Interviewer: What is the target, and where is the site?

Designer: It is a KTSC domain-containing protein from Pedobacter agri, possibly just one domain of it. The site spans strands, loops and a helical stretch rich in acidic residues. Every structure and outcome here is computed, with the interface judged from predictions rather than measurements.

Interviewer: The target sequence is: MKNYQLTITVGTDNRKFDLAEYMFHDGERCKYHVFENGILLAAFVPDHHNFLQLCKNPGHLDDDLVDLLADSLESHIPPIPKVI

The starting antibody Fv is: VH: QVQLVQSGAEVKKPGSSVKVSCKASGGASSIYNFGWVRQAPGQGLEWVGSVFIIDGITNYARKFQGRVTITADKSSNIAYMELTSLRFEDTAVYYCAREEGKDGIYDYYFDATAFDVWGQGTTVTVSS VL: QSALTQPPSASGSPGQSVTISCTGTYNNTKRSIFISWYQQHAGKVPKLMIFEVSKRPSGVPDRFSGSKSGNTASLTVSGLQAEDEADYYCSSASKHTARVVFGGGTKLTVL

Modelled complex:
């Protein structure tokens, strides 16, 4: 499991998020978990195009923030190889 | 071949609720994502919401948030759409459709792509 | 997410090409690759004709093609046939949230 910190500008605020990366073989489908101040806000799973799809949203994030998080994560995460 | 078979037509009063079912058959081990799309008489297609059957994760069009509940029973491969507080403008044909969800080798993949298989439609008529 | 705008009607003579536009926003059209087109004959269920902007499902003739430029997706029907007379709908799914929106539909008439 790898942990990363992201700083993302939301409106006028710089917010810090912690990312945890999970291996899926233990039954966790949502590969990337995003925390703010220790609280799980959202989780993502990559698709066939290596776009991060929203998998869990316990923080009830709106679509704009989801897009910002996913785009930021994609810029920091190597593409997952496609399986044919 | 995946086939989608929907429950029969419904006639409802304003203010009541309707629950439509959609059974998927013919898919052996695939994960199914069900979408619900409606079409009022003489009108276009309108997405209502979707459910990922294995996890029960739902997304609803904002217009229906608070009035619609989409559920799935993965043991039976049946999805349900319940619409409450019915209005005359809810009169429509309600289609279930399969979003292509790809069950990759590792169950990592979820594609919100296109509706490639459609049910026959369920006519819901709201009248007094 | 904002609606997708389609012309309400389009027409062409047999053998001609017709292009139907679908104009959205930066978020739902320019950034997204989840653009699809559906054909619906009167009284029938919709049929998927194009997905991921330009891909055809098996069994769809290659005279149906899709493209995108900026905020506008296009369906082109070449070699127009009488059986192509139908309603055509574009759709977009958002890049990260799987929310879907349909265009208002275009009635294609073969003259």
């Amino acid at each position: 499991m790898k942990n990363y910190q992201l700083t993302i500008t939301v409106g006028t605020d710089n917010r810090k998020f912690d990312l945890a990366e999970y291996m899926f073989h233990d039954g966790e489908r949502c590969k990337y978990h995003v925390f703010e101040n220790g609280i799980l806000l959202a989780a993502f799973v990559p698709d066939h195009h290596n776009f991060l799809q929203l998998c869990k949203n316990p923080g009830h994030l709106d679509d704009d923030l989801v897009d910002l998080l996913a785009d930021s994560l994609e810029s920091h995460i190597p593409p997952i190889p496609k399986v044919i | 071949q995946v086939q989608l078979v929907q429950s029969g037509a419904e006639v409802k009063k304003p203010g009541s609720s309707v629950k439509v079912s959609c059974k998927a058959s013919g898919g052996a081990s695939s994960i199914y994502n069900f979408g619900w799309v409606r079409q009022a008489p003489g009108q276009g297609l309108e997405w209502v919401g979707s459910v990922f059957i294995i996890d029960g994760i739902t997304n609803y069009a904002r217009k229906f948030q608070g009035r619609v509940t989409i559920t799935a029973d993965k043991s039976s491969n049946i999805a349900y759409m319940e619409l409450t507080s019915l209005r005359f403008e809810d009169t429509a044909v309600y289609y279930c459709a399969r979003e292509e969800g790809k069950d990759g080798i590792y169950d990592y993949y979820f594609d919100a792509t296109a509706f490639d298989v459609w049910g026959q439609g369920t006519t819901v008529t709201v009248s007094s | 997410q904002s609606a997708l705008t389609q012309p309400p009607s389009a027409s062409g003579s047999p053998g001609q090409s017709v292009t139907i536009s679908c104009t959205g926003t930066y978020n739902n059209t320019k950034r997204s690759i989840f653009i699809s087109w559906y054909q619906q004959h009167a009284g029938k269920v919709p049929k998927l004709m194009i997905f991921e902007v330009s891909k055809r499902p098996s069994g769809v003739p290659d005279r149906f093609s899709g493209s995108k430029s900026g905020n506008t997706a296009s369906l082109t029907v070449s070699g127009l046939q009488a059986e192509d007379e139908a309603d055509y709908y574009c759709s977009s799914a958002s890049k990260h949230t799987a929310r879907v929106v349909f265009g208002g539909g275009t009635k294609l008439t073969v003259l």

HC and LC mark the binder's heavy and light chains; unprefixed residues are the target's. Numbering is sequential along each chain.

What happens with HC I105W, HC Y106T and LC H96Y?

Designer: HC I105 rests on V83, and HC Y106 grazes F24 and V83. LC H96 hydrogen-bonds to D71 and the L52 and L54 backbones, and lies against D67 and A70. The modelled interface deteriorates sharply, leaving no reliable pose. Tyrosine may fit histidine's polar niche poorly, though any of the three could contribute.

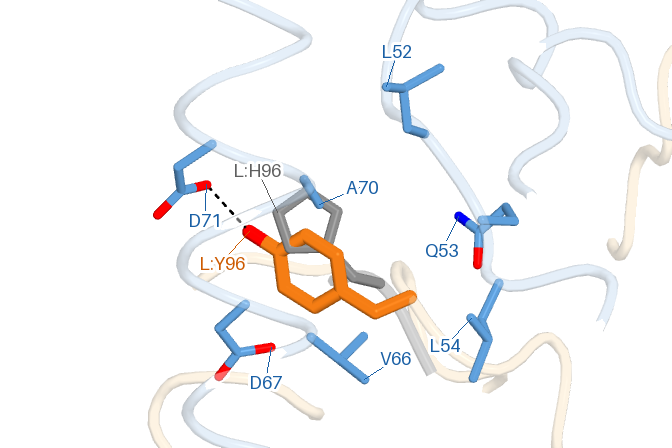
LC H96Y near L52 and D71, with the old side chain gray, the new orange and target residues blue. The close-ups each come from a single predicted structure, whose polar contacts are dashed; a bond that most other predictions lack is treated as absent in the text.

Interviewer: And HC I54F, HC Y106R and HC F110Y?

Designer: HC I54 brushes R29, HC Y106 grazes F24 and V83, and HC F110 meets Q53. The step is predicted to be tolerated, without gain. HC F54 has no stable partner, HC R106 skims V83, and HC Y110 meets V45, apparently an even trade.

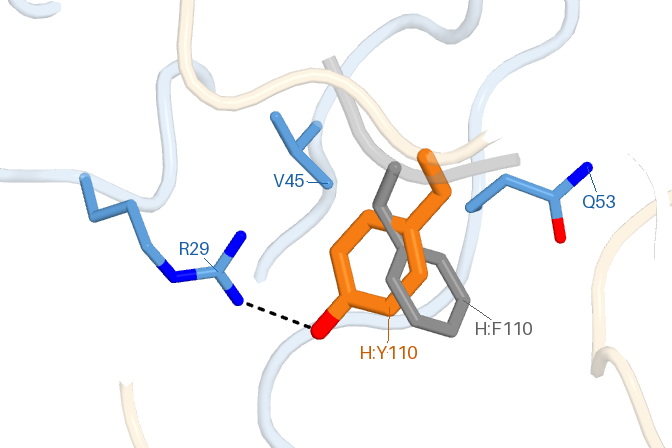
HC F110Y with V45 and Q53.

Interviewer: What about HC Y106W, HC Y108F and HC Y109G?

Designer: HC Y106 makes only glancing contacts, HC Y108 leans on F24 and hydrogen-bonds to its backbone, and HC Y109 touches D47 and H48. The ranking hardly moves. HC W106 covers F24, K31, V45 and P46, HC F108 meets V45, and HC G109 disengages. Added packing may offset the losses.

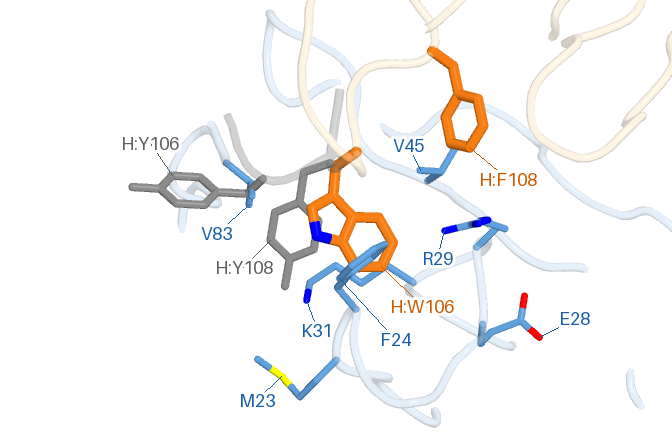
HC Y106W and HC Y108F near F24, K31 and V45, with the old binder overlaid on the new pose.

Interviewer: And HC I57S, HC Y106F and LC F34H?

Designer: HC I57 touches C55, HC Y106 is peripheral, and LC F34 sits against H49 and F51. This ranks about level with the start. HC S57 hydrogen-bonds to R29, LC H34 to D47 and Q53, and HC F106 has no lasting contact. Lost packing, and HC D55 nearing the similarly charged E28, may cancel the new bonds.

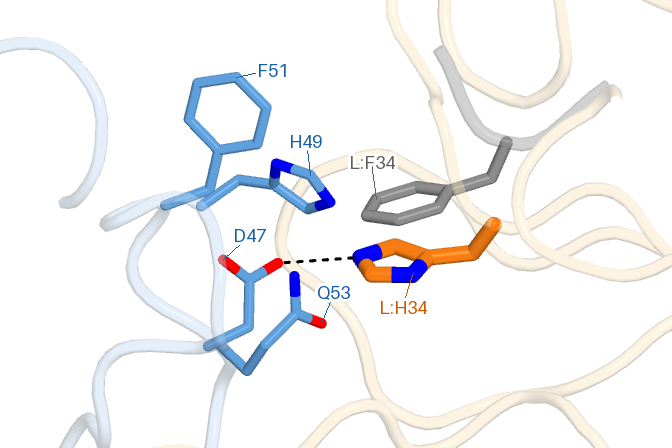
LC F34H with D47, H49, F51 and Q53.

Interviewer: How do HC Y109F, HC D111N and LC F34I fare?

Designer: HC Y109 touches D47 and H48, HC D111 meets H48 close to the acidic D47, and LC F34 contacts H49 and F51. The variant ranks lower. Its placement is uncertain, so contacts cannot explain why.

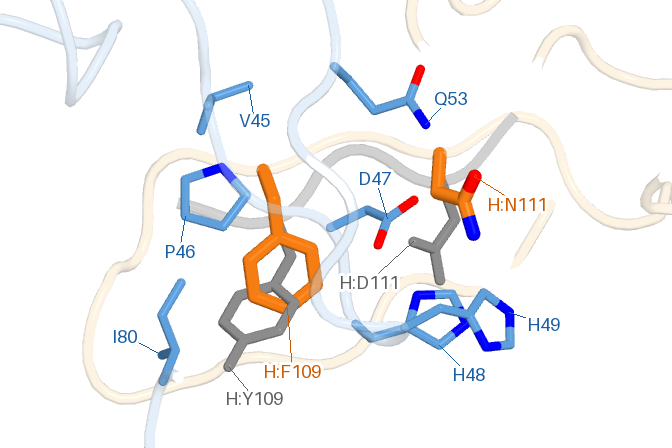
HC Y109F and HC D111N near D47 and H48.

Interviewer: And HC D107W, HC Y108F and LC H96L?

Designer: HC D107 has no regular partner, HC Y108 engages F24, and LC H96 bonds to L52, L54 and D71. This is expected to hurt badly, and no dependable pose emerges. Leucine cannot make histidine's side-chain hydrogen bonds, a plausible cause.

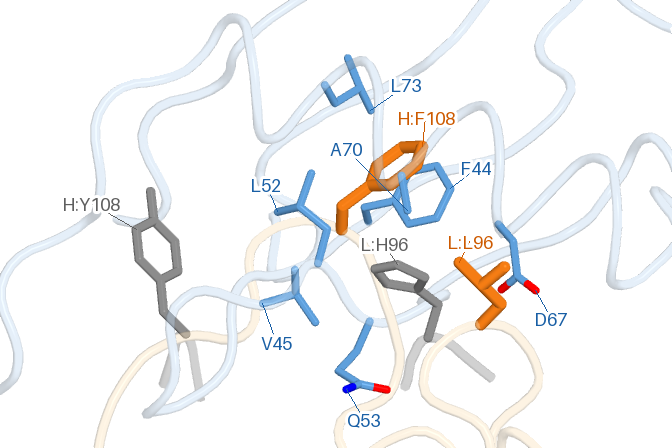
LC H96L and HC Y108F near V45, L52 and A70, with the variant overlaid on the earlier pose.

Interviewer: What of HC F52E, HC Y109N and LC I33L?

Designer: HC F52 lies against R29, HC Y109 against D47 and H48, and LC I33 against H49 and F51. The design ranks far lower and cannot be placed confidently. An aromatic face suits arginine's flat, charged group, so losing that ring may matter.

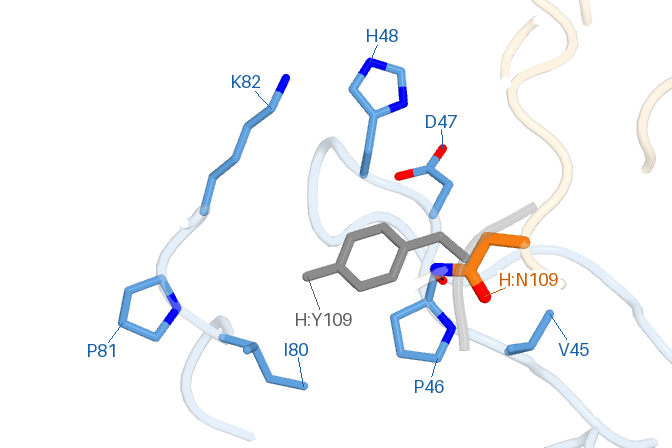
HC Y109N near D47 and H48.

Interviewer: And HC K102Y, HC I105S and LC F34Y?

Designer: Still in the starting design, HC K102 touches H48, HC I105 touches V83, and LC F34 touches H49 and F51. The modelled interface improves, making this the best design so far. LC Y34 keeps the ring's packing and hydrogen-bonds to D47, while HC Y102 brushes V83, HC S105 disengages, and HC I57 gains K56. The new bond may explain it, but no substitution is isolated.

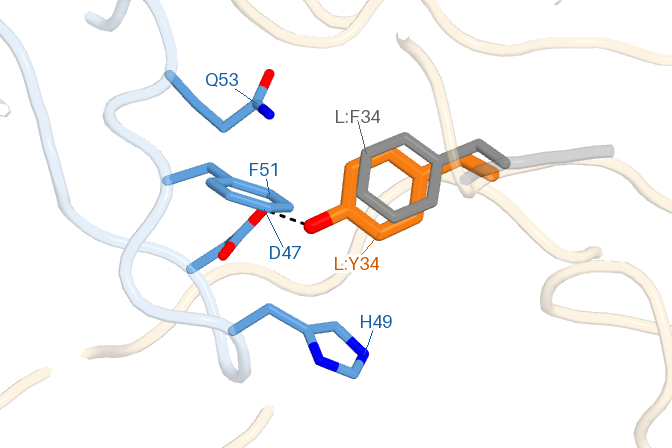
LC F34Y with D47, H49 and F51.

Interviewer: From there, what do HC F52M and LC H96Y do?

Designer: They replace the ring on R29 and the histidine bonded to L52, L54 and D71. The pair is predicted to be severely damaging. No trustworthy pose remains, and either loss could be responsible.

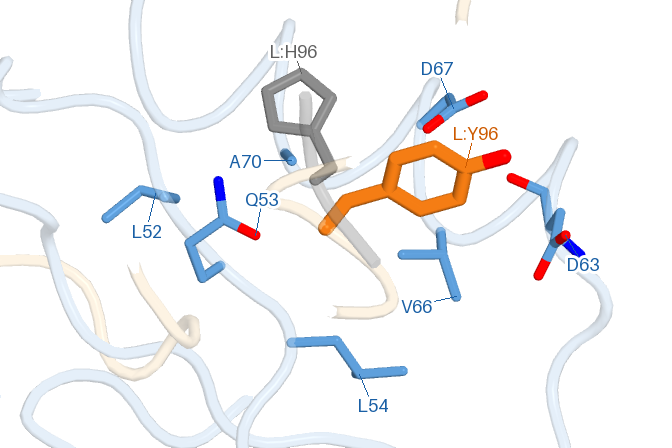
LC H96Y near L52, L54 and D67, with the variant overlaid on the earlier pose.

Interviewer: And HC I57D with LC R31N?

Designer: HC I57 touches C55 and K56, and LC R31 forms a salt bridge with D71. The modelled interface deteriorates. HC D57 pairs with R29, but LC N31 loses D71 and LC T97 loses D63. Those helical contacts may outweigh the new bridge.

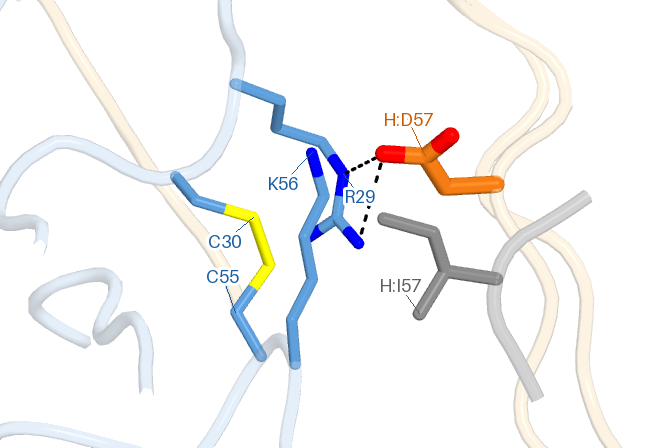
HC I57D with R29, C55 and K56.

Interviewer: What about HC F52L, HC Y102F and LC E52R?

Designer: HC F52 meets R29, HC Y102 skims V83, and LC E52 hydrogen-bonds to H49. This ranks much lower. The binder shifts: HC L52 meets Q53, HC F102 and LC R52 lack stable partners, and HC D55 leaves R29 for the acidic D47. The original contacts probably help set the orientation.

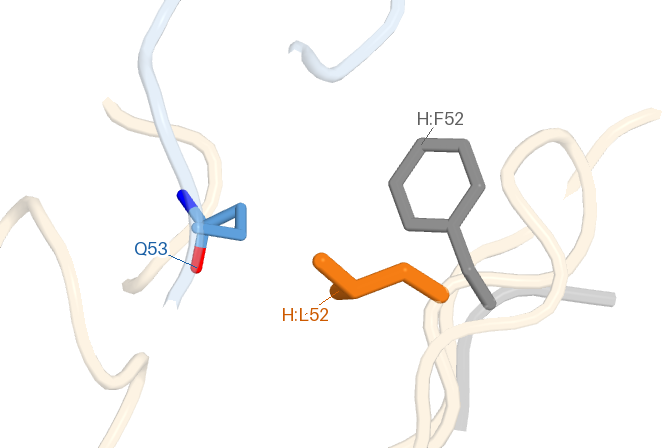
HC F52L with Q53, with the old binder overlaid on the new pose.

Interviewer: And HC Y106S with LC T97I?

Designer: HC Y106 now rests on V83, and LC T97 on D63 and V66. The pair is expected to help, and both carry forward. HC S106 grazes F24 and LC I97 keeps threonine's partners, though LC Y34 loses H49. Isoleucine may suit the hydrophobic V66 better, but the contacts alone don't explain the gain.

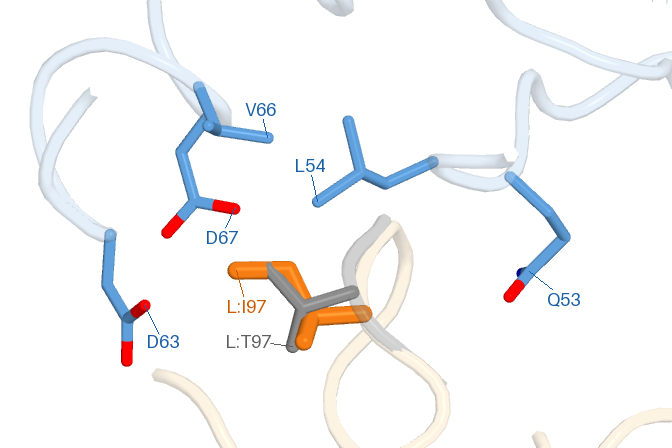
LC T97I with D63 and V66.

Interviewer: How about HC F52A, HC D107W and LC I97H?

Designer: HC F52 covers R29, HC D107 now forms a salt bridge with K31, and LC I97 touches D63 and V66. The step is predicted to be damaging. HC A52 scarcely reaches R29, HC W107 meets M23, K31 and I80, and LC H97 hydrogen-bonds to D63 and D67. These additions may not repay losing the ring, the K31 bridge and another between LC K95 and E74.

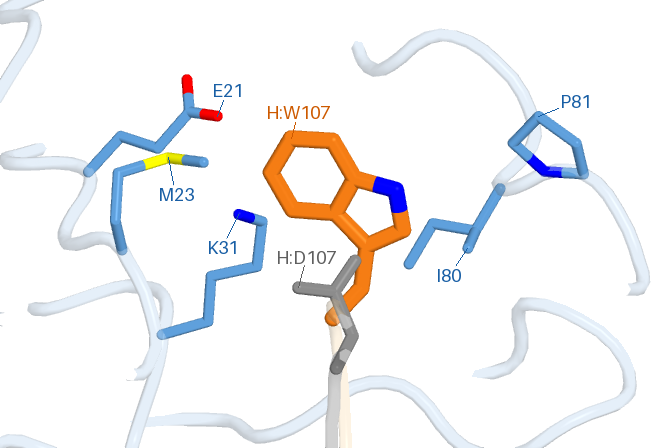
HC D107W with M23, K31 and I80.

Interviewer: And HC F52N, LC N27I and LC R99S?

Designer: HC F52 rests on R29, LC N27 brushes D67, and LC R99 pairs with D63. The variant ranks far lower than the best design so far, with its pose unresolved. Removing both a ring and a salt bridge is a possible cause.

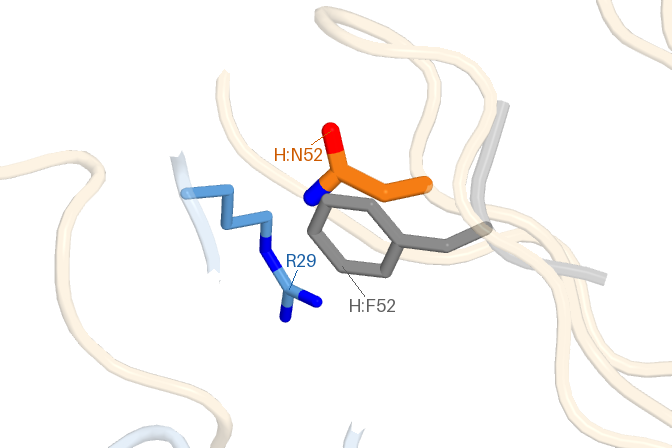
HC F52N with R29.

Interviewer: What about HC I57D, HC F110Y and HC D111P?

Designer: HC I57 touches C55 and K56, HC F110 now grazes P46 and D47, and HC D111 hydrogen-bonds to H48. The combination is predicted to be advantageous and is kept. HC D57 forms a salt bridge with R29, HC Y110 meets D47 and takes over the H48 bond, and HC P111 rests on Q53. HC Y108 also gains K31 and V45, and LC Y34 bonds to Q53. Since HC I57D and HC F110Y each appear earlier without a gain, their value may depend on the accompanying substitutions.

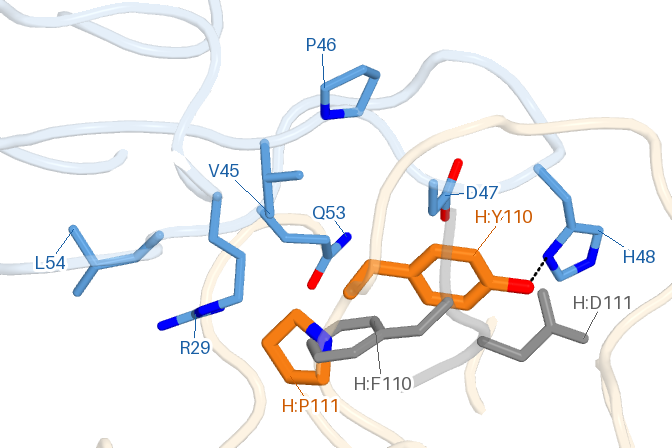
HC F110Y and HC D111P with D47, H48 and Q53.

Interviewer: Which design is best overall?

Designer: That one. It ranks far higher than the start, with moderate confidence in its predicted interface. It carries HC I57D, HC K102Y, HC I105S, HC Y106S, HC F110Y, HC D111P, LC F34Y and LC T97I.

Its sequence is: VH: QVQLVQSGAEVKKPGSSVKVSCKASGGASSIYNFGWVRQAPGQGLEWVGSVFIIDGDTNYARKFQGRVTITADKSSNIAYMELTSLRFEDTAVYYCAREEGYDGSSDYYYPATAFDVWGQGTTVTVSS VL: QSALTQPPSASGSPGQSVTISCTGTYNNTKRSIYISWYQQHAGKVPKLMIFEVSKRPSGVPDRFSGSKSGNTASLTVSGLQAEDEADYYCSSASKHIARVVFGGGTKLTVL

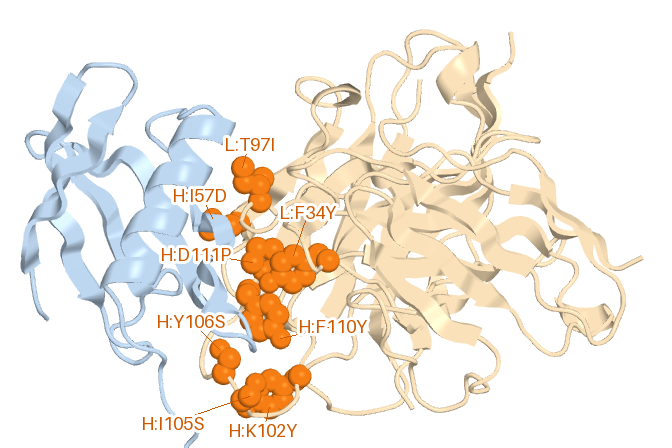
The final complex, with the target pale blue, the binder pale orange and changed side chains as orange spheres.

Interviewer: What does this target want from a binder?

Designer: The predictions favor positive charges along the acidic helical surface: HC R62 and LC R99 at D63, LC R31 at D71, and LC K95 at E74. Histidine at LC 96 links strand and helix, beside a hydrophobic LC I97 on V66. Around R29, they favor the aromatic HC F52 with the acidic HC D55 and HC D57.

Tyrosines at HC 108 to 110 cover F24 and V45 through H48, and HC P111 meets Q53. LC Y34 hydrogen-bonds to D47 and Q53, and LC E52 to H48 and H49.

The predictions argue against replacing LC H96 or HC F52, removing the salt bridges to the helical surface, or reversing the charge of LC E52. Every such step ranks lower, although each includes other substitutions.